# Fitting a nanobody to a phosphoribosyltransferase domain

How does a binder grip a surface where acidic, basic and greasy side chains lie close together, many of them on loops? Burying a charge or a polar backbone group costs it the company of water, so the binder has to offer a partner in return. That is the problem at this site on a phosphoribosyltransferase domain-containing protein from Pseudonocardiaceae.

Target sequence: MLADLVVPIALAEQSKQFAHELRQYKDGRDDIRRRLYIGLTAVLAEFLRLHERCLAVAAGVEVFERVTYVPSTRSRQPHPLVRMLDEAILQTKSRFVQVLEPRKGTSADRVVVADRFSVRQDVAGLSILLVDDVWTTGSRMQSASVALKNAGAAKVVGLVLGRWFDDDYPPARAYLRNAKAEPFDWGRCCLGRSGLGRC

Starting nanobody (VHH): QVQLVESGGGLVQPGGSLRLSCVASGFTFDVLMINWFRQAPGKEREFVAGVRWRTNDPYYADSVKGRFTVSRDDAKNTVYLQMNSLKPEDTGVYYCKRIGLNNADDLWGQGTQVTVSS

The two are predicted to dock like this:
Amino acid sequence: MLADLVVPIALAEQSKQFAHELRQYKDGRDDIRRRLYIGLTAVLAEFLRLHERCLAVAAGVEVFERVTYVPSTRSRQPHPLVRMLDEAILQTKSRFVQVLEPRKGTSADRVVVADRFSVRQDVAGLSILLVDDVWTTGSRMQSASVALKNAGAAKVVGLVLGRWFDDDYPPARAYLRNAKAEPFDWGRCCLGRSGLGRC
Amino acid sequence: QVQLVESGGGLVQPGGSLRLSCVASGFTFDVLMINWFRQAPGKEREFVAGVRWRTNDPYYADSVKGRFTVSRDDAKNTVYLQMNSLKPEDTGVYYCKRIGLNNADDLWGQGTQVTVSS
Repeated sequence: MLADLVVPIALAEQSKQFAHELRQYKDGRDDIRRRLYIGLTAVLAEFLRLHERCLAVAAGVEVFERVTYVPSTRSRQPHPLVRMLDEAILQTKSRFVQVLEPRKGTSADRVVVADRFSVRQDVAGLSILLVDDVWTTGSRMQSASVALKNAGAAKVVGLVLGRWFDDDYPPARAYLRNAKAEPFDWGRCCLGRSGLGRC
Repeated sequence: QVQLVESGGGLVQPGGSLRLSCVASGFTFDVLMINWFRQAPGKEREFVAGVRWRTNDPYYADSVKGRFTVSRDDAKNTVYLQMNSLKPEDTGVYYCKRIGLNNADDLWGQGTQVTVSS
């Protein structure tokens, strides 16, 4: 069972600065990582402040009782998303739980694998906001969503900091042209569902 | 202090019925959900059924749908689990769990034994 909805905050073209930042905030030098961490945290916090209710409405849930993240198969500790969600962002701190662990030896890139992640805490009946930093094919997010649903989660809504695009892929280019024609507007619901001017 | 107390367990023949109660005592503000779990000997605790507090929407594990019903009495701070058509695989210790507004407020009860035996 896949995620009920997945929303990217921003678009990340492979050849452009934002895609580079999404790689560097985990893997760059300490001073670069810290600067990018602060900026990405501010983006995530502001999106949640303005639009978390929009996500809930779009998914048909009243509230996300818990927030979690898609863990990395790398051995880096702690994951920057943990610090964002559990320490820096007040909207998520009291609801944040670490419930997913990656299984060793999983190499099914670009496909959804039901046992890629294990669930280590009770999620039965929960509506869960599942956060990841990058969505390329969606296989990580959807594998995590399947694990949560199999463990009894009622709803899983994915939120990613950036959706990765290969600039040379024709459908991605068409989408990017349309998105770039519209200025970014923090006040506009990215889902378009509000029609009422707010979420 | 806040406590959850389960009751109503016992020994019953296959096909029989039991009604479990989960009574919250003490301070009970900010409840989001009450869930029932069960644990058979040597097995992990598994979800059975639950209810969302604000909407009174019940939900069930597939293994109990059509046989078990969750209800509640707000005046008594009580959630009930009506278990019908009981089977030997329903045997176990039944727990209720409170899911609060803050994850630090989540709480388990002590459990009540249900035994379904021919």

Residues are numbered sequentially along each chain, not by an antibody scheme. All structures and binding effects here come from computation, not experiment. Every swap is made in the binder and judged against the current lead, initially the starting design.

## Round 1: Leu32 to Arg

Problem: Leu32, in CDR1, rests against the target's Glu65. What is the predicted binding consequence of Leu32 to Arg?

Solution: Greatly reduced binding is predicted, and the swap is dropped. The variant has no reliable pose. Arginine looks like a natural partner for glutamate, so charge alone does not explain the result in this sequence.

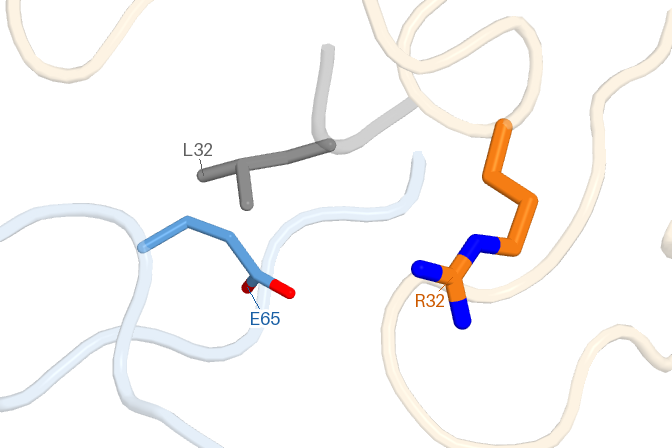
Leu32 to Arg overlaid on the starting pose near Glu65, with the old side chain gray, the new one orange and target residues blue. Only one of the repeated predictions is pictured each time, with dashes for its possible hydrogen bonds; the text goes by what most predictions agree on, which may be fewer bonds.

## Round 2: Asn35 to Trp and Ile99 to Glu

Problem: Asn35 in CDR1 hydrogen-bonds to the target's Ala124 backbone, and Ile99 in CDR3 packs against its Leu126. With Asn35 to Trp and Ile99 to Glu, is modelled binding tighter or looser?

Solution: Much looser in the model, so neither swap stays. No trustworthy pose emerges. Tryptophan may crowd the backbone, or glutamate may sit badly against leucine, but the effects cannot be separated.

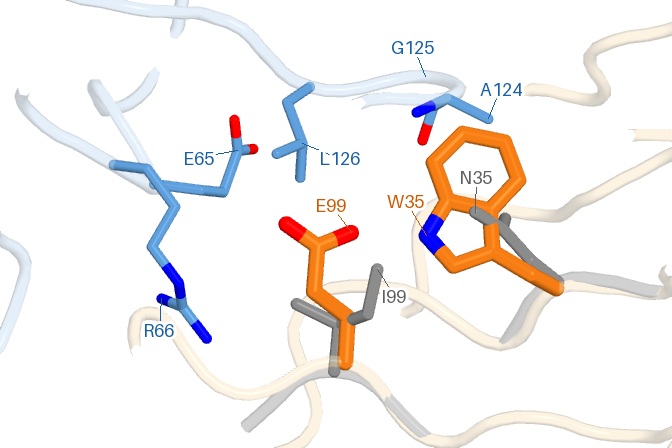
Asn35 to Trp and Ile99 to Glu overlaid on the starting pose near the target's Ala124 and Leu126.

## Round 3: Lys97 to Gly

Problem: Lys97, at the base of CDR3, forms a salt bridge with the target's Asp122. How does Lys97 to Gly look for binding?

Solution: Very poor; predicted binding deteriorates sharply, and Lys97 stays. The pose becomes uncertain. Glycine cannot supply the charge pair and may also loosen the loop.

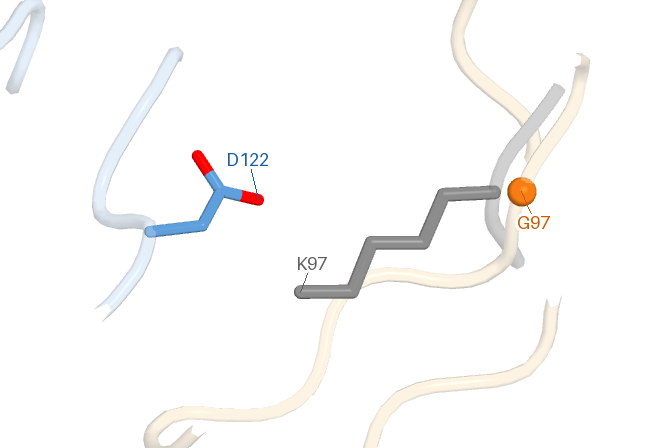
Lys97 to Gly overlaid on the starting pose beside the target's Asp122.

## Round 4: Leu32 to Ile

Problem: Leu32 still lies against the target's Glu65. What happens to binding if we go with Leu32 to Ile?

Solution: Predicted binding gets weaker, and the lead stands. There is no dependable pose to explain why. Isoleucine branches closer to the backbone than leucine, so shape may matter.

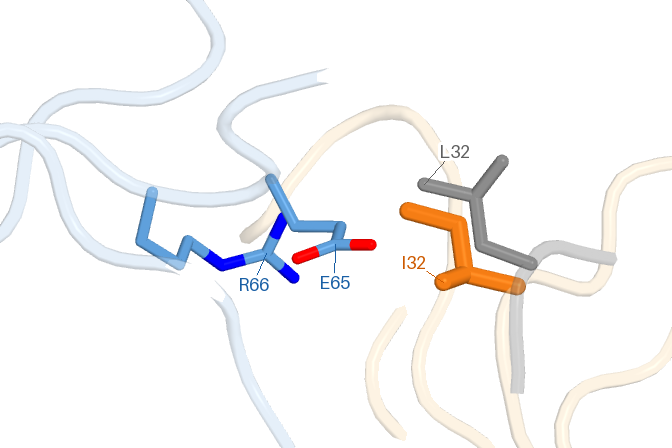
Leu32 to Ile beside the target's Glu65 and Arg66.

## Round 5: Gly100 to Thr

Problem: The backbone of Gly100, in CDR3, hydrogen-bonds to the target's Arg66. Should we expect Gly100 to Thr to boost binding?

Solution: Yes, a boost is predicted, and this becomes the current lead. The backbone bond survives, and the neighboring Leu101 now packs on the target's Arg95. Threonine adds no contact itself, so it may help by restricting a flexible loop to a useful shape.

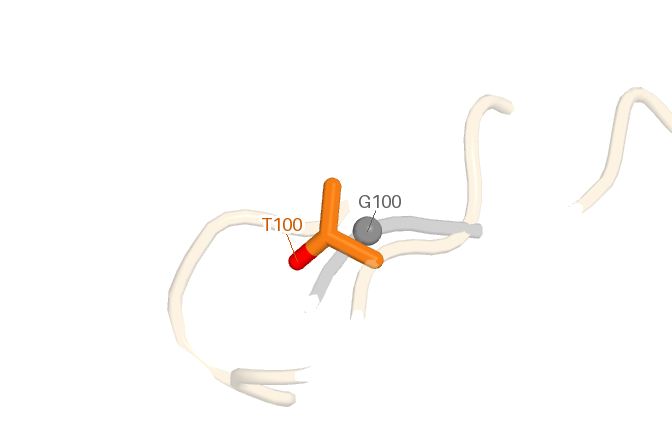
Gly100 to Thr, with no target residue near enough to be drawn.

## Round 6: Asn102 to Asp and Asn103 to Lys

Problem: In CDR3, Asn102 touches the target's Ser94. Asn103 hydrogen-bonds to the target's Arg66, packs on Arg66 and Val97, and pairs backbones with Ser94. What is the predicted consequence of Asn102 to Asp with Asn103 to Lys?

Solution: Enhanced binding is predicted, and both swaps join the lead. Asp102 still touches Ser94. Lys103 keeps the backbone pairing, forms a salt bridge with Asp86, hydrogen-bonds to the Lys93 and Phe96 backbones, and packs on Phe96. A long side chain with a positive tip plausibly suits this cluster of oxygens, though neither swap is tested alone.

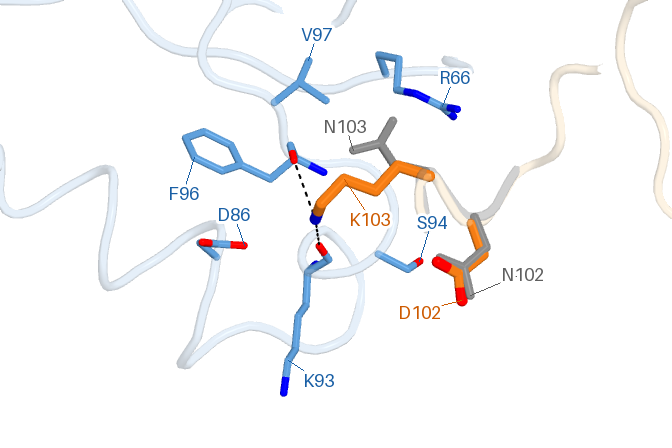
Asn102 to Asp and Asn103 to Lys among the target's Arg66, Asp86, Lys93, Ser94 and Phe96.

## Round 7: Tyr59 to Thr

Problem: Tyr59, in CDR2, lies against the target's Gly125. Does Tyr59 to Thr give a tighter or a looser binder?

Solution: Looser, by prediction, so Tyr59 stays. Threonine only grazes Gly125, although the binder's Arg52 gains a hydrogen bond to the target's Ser127. Glycine leaves the backbone exposed, and a broad ring probably covers it better.

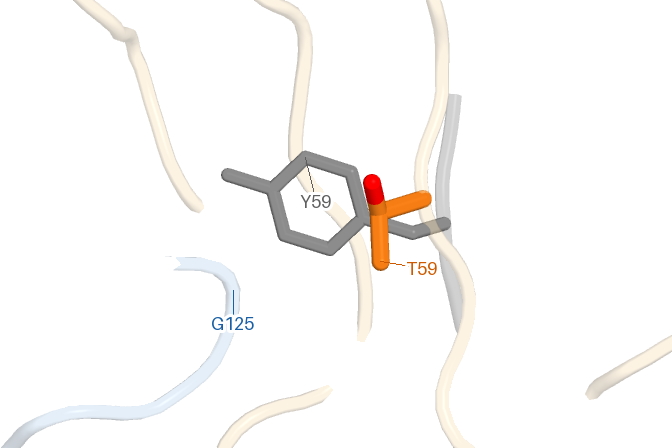
Tyr59 to Thr beside the target's Gly125.

## Round 8: Leu101 to Asp

Problem: Leu101, in CDR3, packs on the target's Arg95. How does Leu101 to Asp look for binding?

Solution: Poor; computed binding deteriorates, and the swap is discarded. Asp101 makes a backbone hydrogen bond to the target's Ser94 but loses the packing and forms no salt bridge with Arg95. Nonpolar contact seems worth more here than a nearby opposite charge.

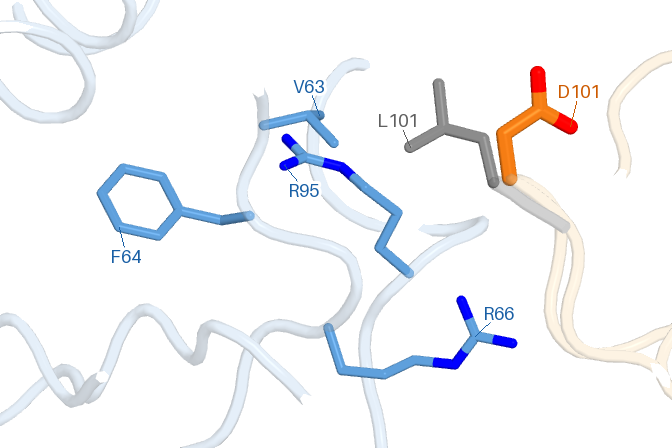
Leu101 to Asp near the target's Val63, Phe64, Arg66 and Arg95.

## Round 9: Arg52 to Leu

Problem: In the current lead, Arg52 of CDR2 hydrogen-bonds to the target's Gly125 backbone. What happens with Arg52 to Leu?

Solution: Predicted binding gets much weaker, so Arg52 remains. The variant finds no convincing pose. Leucine's side chain cannot donate that bond, and it removes a positive charge near the target's Glu62 and Glu65; either could matter.

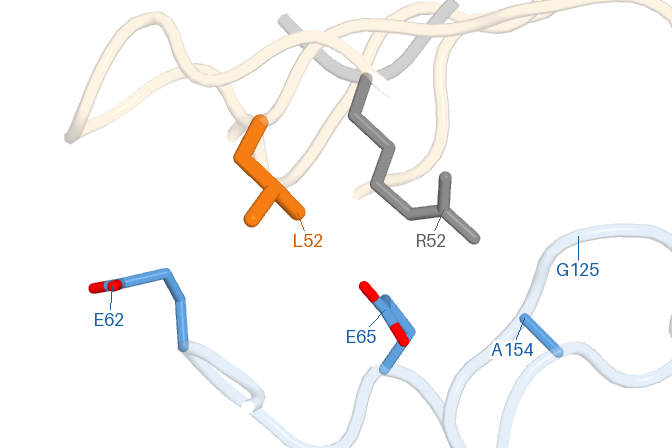
Arg52 to Leu near the target's Glu62, Glu65, Gly125 and Ala154.

## Round 10: Lys103 to Tyr

Problem: Lys103 bridges to the target's Asp86 and bonds to its Lys93, Ser94 and Phe96 backbones. Should we expect Lys103 to Tyr to boost binding?

Solution: No, expect a steep decline; the lead is unchanged. Tyrosine keeps the Ser94 pairing, packs on the target's Arg66 and Val97, and hydrogen-bonds to Gln121. These contacts apparently cannot replace the salt bridge and two backbone bonds.

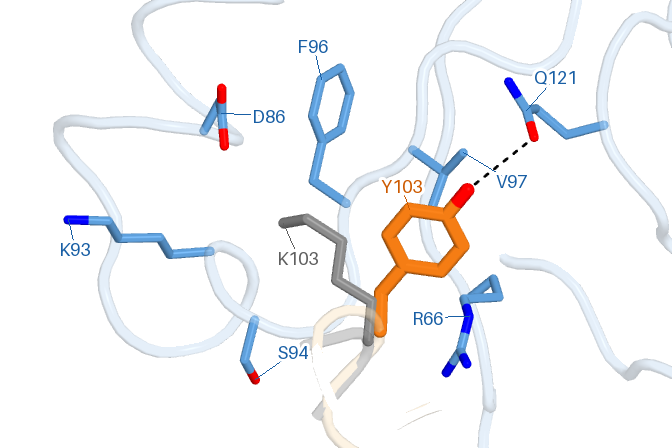
Lys103 to Tyr among the target's Arg66, Asp86, Ser94, Val97 and Gln121.

## Round 11: Leu32 to Tyr and Ile99 to Val

Problem: Leu32 contacts the target's Glu65, and Ile99 its Leu126. What is the predicted consequence of Leu32 to Tyr with Ile99 to Val?

Solution: Reduced binding is predicted, and both are dropped. Tyr32 packs on Glu62 and Val63 instead, while Val99 only brushes Arg66 and Leu126. The binder's Leu101 gains contacts with Val63 and Ser94, but Asn35 loses its bond to Ala124. A loosened hold on that target loop may be responsible, and either swap could cause it.

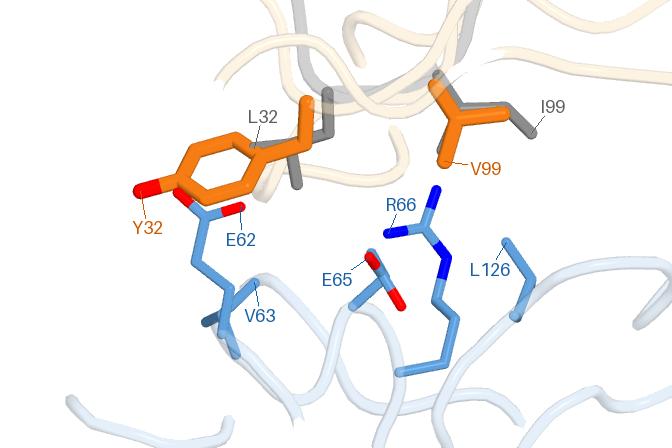
Leu32 to Tyr and Ile99 to Val near the target's Glu62, Val63, Glu65 and Leu126.

## Round 12: Arg54 to Met and Lys103 to Gln

Problem: Arg54, in CDR2, packs and forms a salt bridge with the target's Glu62, while Lys103 pairs with its Asp86. Do Arg54 to Met and Lys103 to Gln make binding tighter or looser?

Solution: Far looser in the prediction, and neither is kept. No credible pose results. Both swaps remove a positive partner for a target acid, a likely cause, though their shares are unknown.

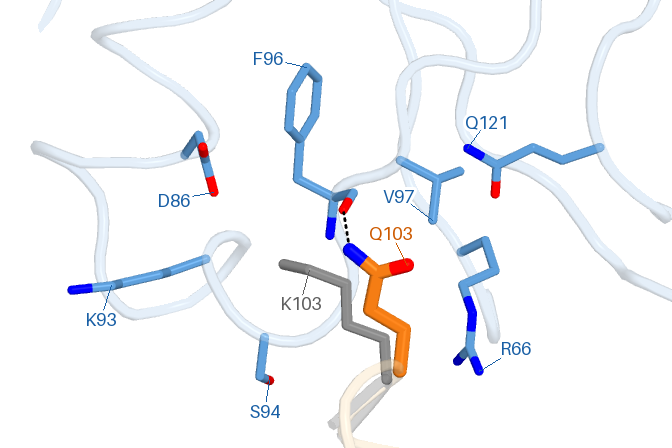
Lys103 to Gln near the target's Asp86, Lys93, Ser94 and Phe96.

## Round 13: Arg54 to Gly

Problem: Arg54 still pairs with the target's Glu62. How does Arg54 to Gly look on its own?

Solution: Very poor; modelled binding falls sharply, and Arg54 stays. Glycine scarcely reaches Glu62, and a new contact between Leu101 and the target's Val63 does not compensate. Arginine's charge and reach probably both count.

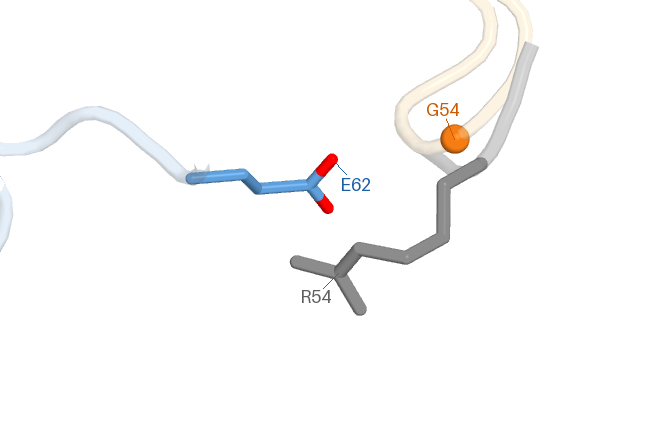
Arg54 to Gly beside the target's Glu62.

## Round 14: Tyr59 to Val

Problem: Tyr59 covers the target's Gly125. What happens if we go with Tyr59 to Val?

Solution: Predicted binding gets weaker, so the lead holds. Valine hardly meets Gly125, and the binder's Met33 loses contact with Leu126, although Leu101 gains a backbone bond to Ser94. Polar threonine and nonpolar valine both fall short, suggesting that size or ring shape is what matters.

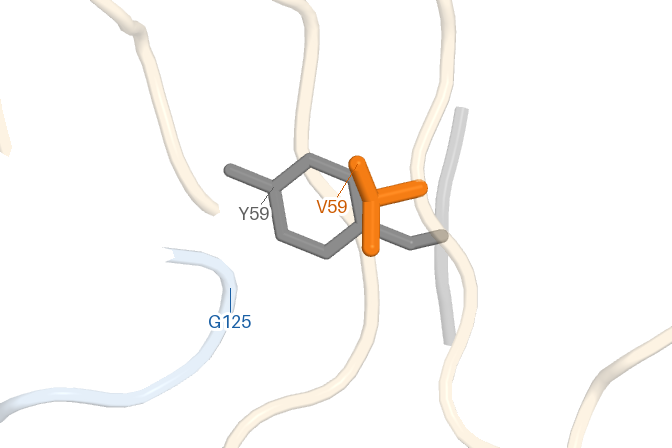
Tyr59 to Val beside the target's Gly125.

## Round 15: Leu32 to Arg

Problem: Leu32 rests on the target's Glu65, now in a lead carrying Thr100, Asp102 and Lys103. Should we expect Leu32 to Arg to boost binding?

Solution: Yes, a boost is predicted, and the swap is adopted. Arg32 keeps the packing and forms salt bridges with both Glu62 and Glu65. The binder's Leu101 moves from Arg95 to Val63 and Glu65. The same swap fares far worse in round 1, so its value depends on the CDR3 changes, which perhaps steady the pose enough for arginine to engage both acids.

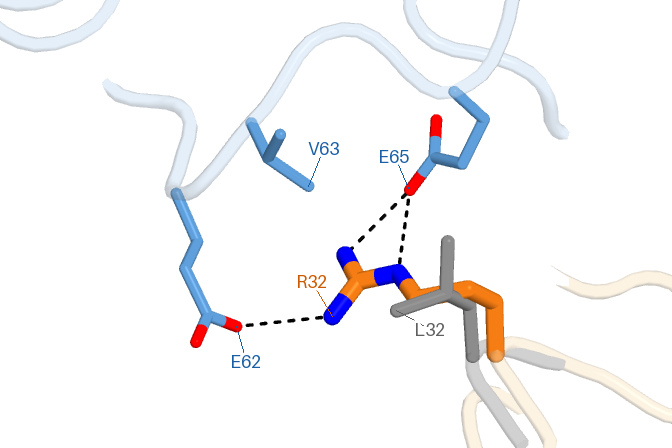
Leu32 to Arg beside the target's Glu62, Val63 and Glu65.

## The resulting design

The best design combines Leu32 to Arg, Gly100 to Thr, Asn102 to Asp and Asn103 to Lys. It is predicted to bind far better than the start, with a confidently modelled interface.

Final sequence: QVQLVESGGGLVQPGGSLRLSCVASGFTFDVRMINWFRQAPGKEREFVAGVRWRTNDPYYADSVKGRFTVSRDDAKNTVYLQMNSLKPEDTGVYYCKRITLDKADDLWGQGTQVTVSS

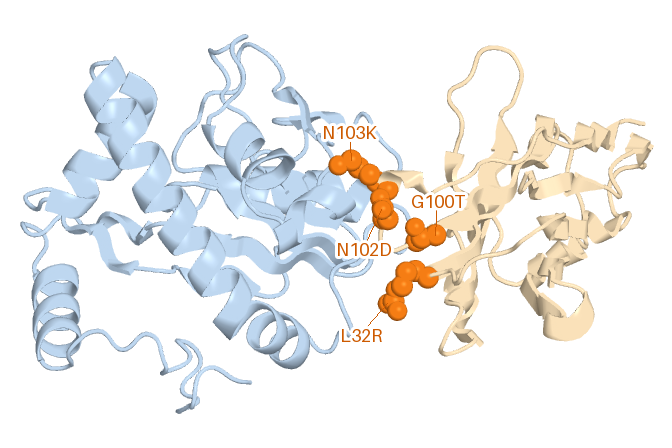
The final complex, with the target pale blue, the binder pale orange and the changed side chains as orange spheres.

## What this target wants

The predictions favor long, positive side chains facing the target's acids: Arg54 at Glu62, Lys97 at Asp122, Lys103 at Asp86 and, with the revised CDR3, Arg32 at Glu62 and Glu65.

They also favor hydrogen-bond partners for the target's Ala124 and Gly125 backbones, supplied by Asn35 and Arg52, and a broad ring at binder position 59. Threonine is preferred to glycine at 100, and nonpolar bulk appears to suit 101 and, less certainly, 99. The binder's Met33, Phe37 and Phe47 add packing, and its Asp106 pairs with the target's Arg66, though these are never varied.

The predictions argue against removing paired positive charges, shrinking Tyr59, placing an acid at 101, or assuming that a swap behaves the same in every background.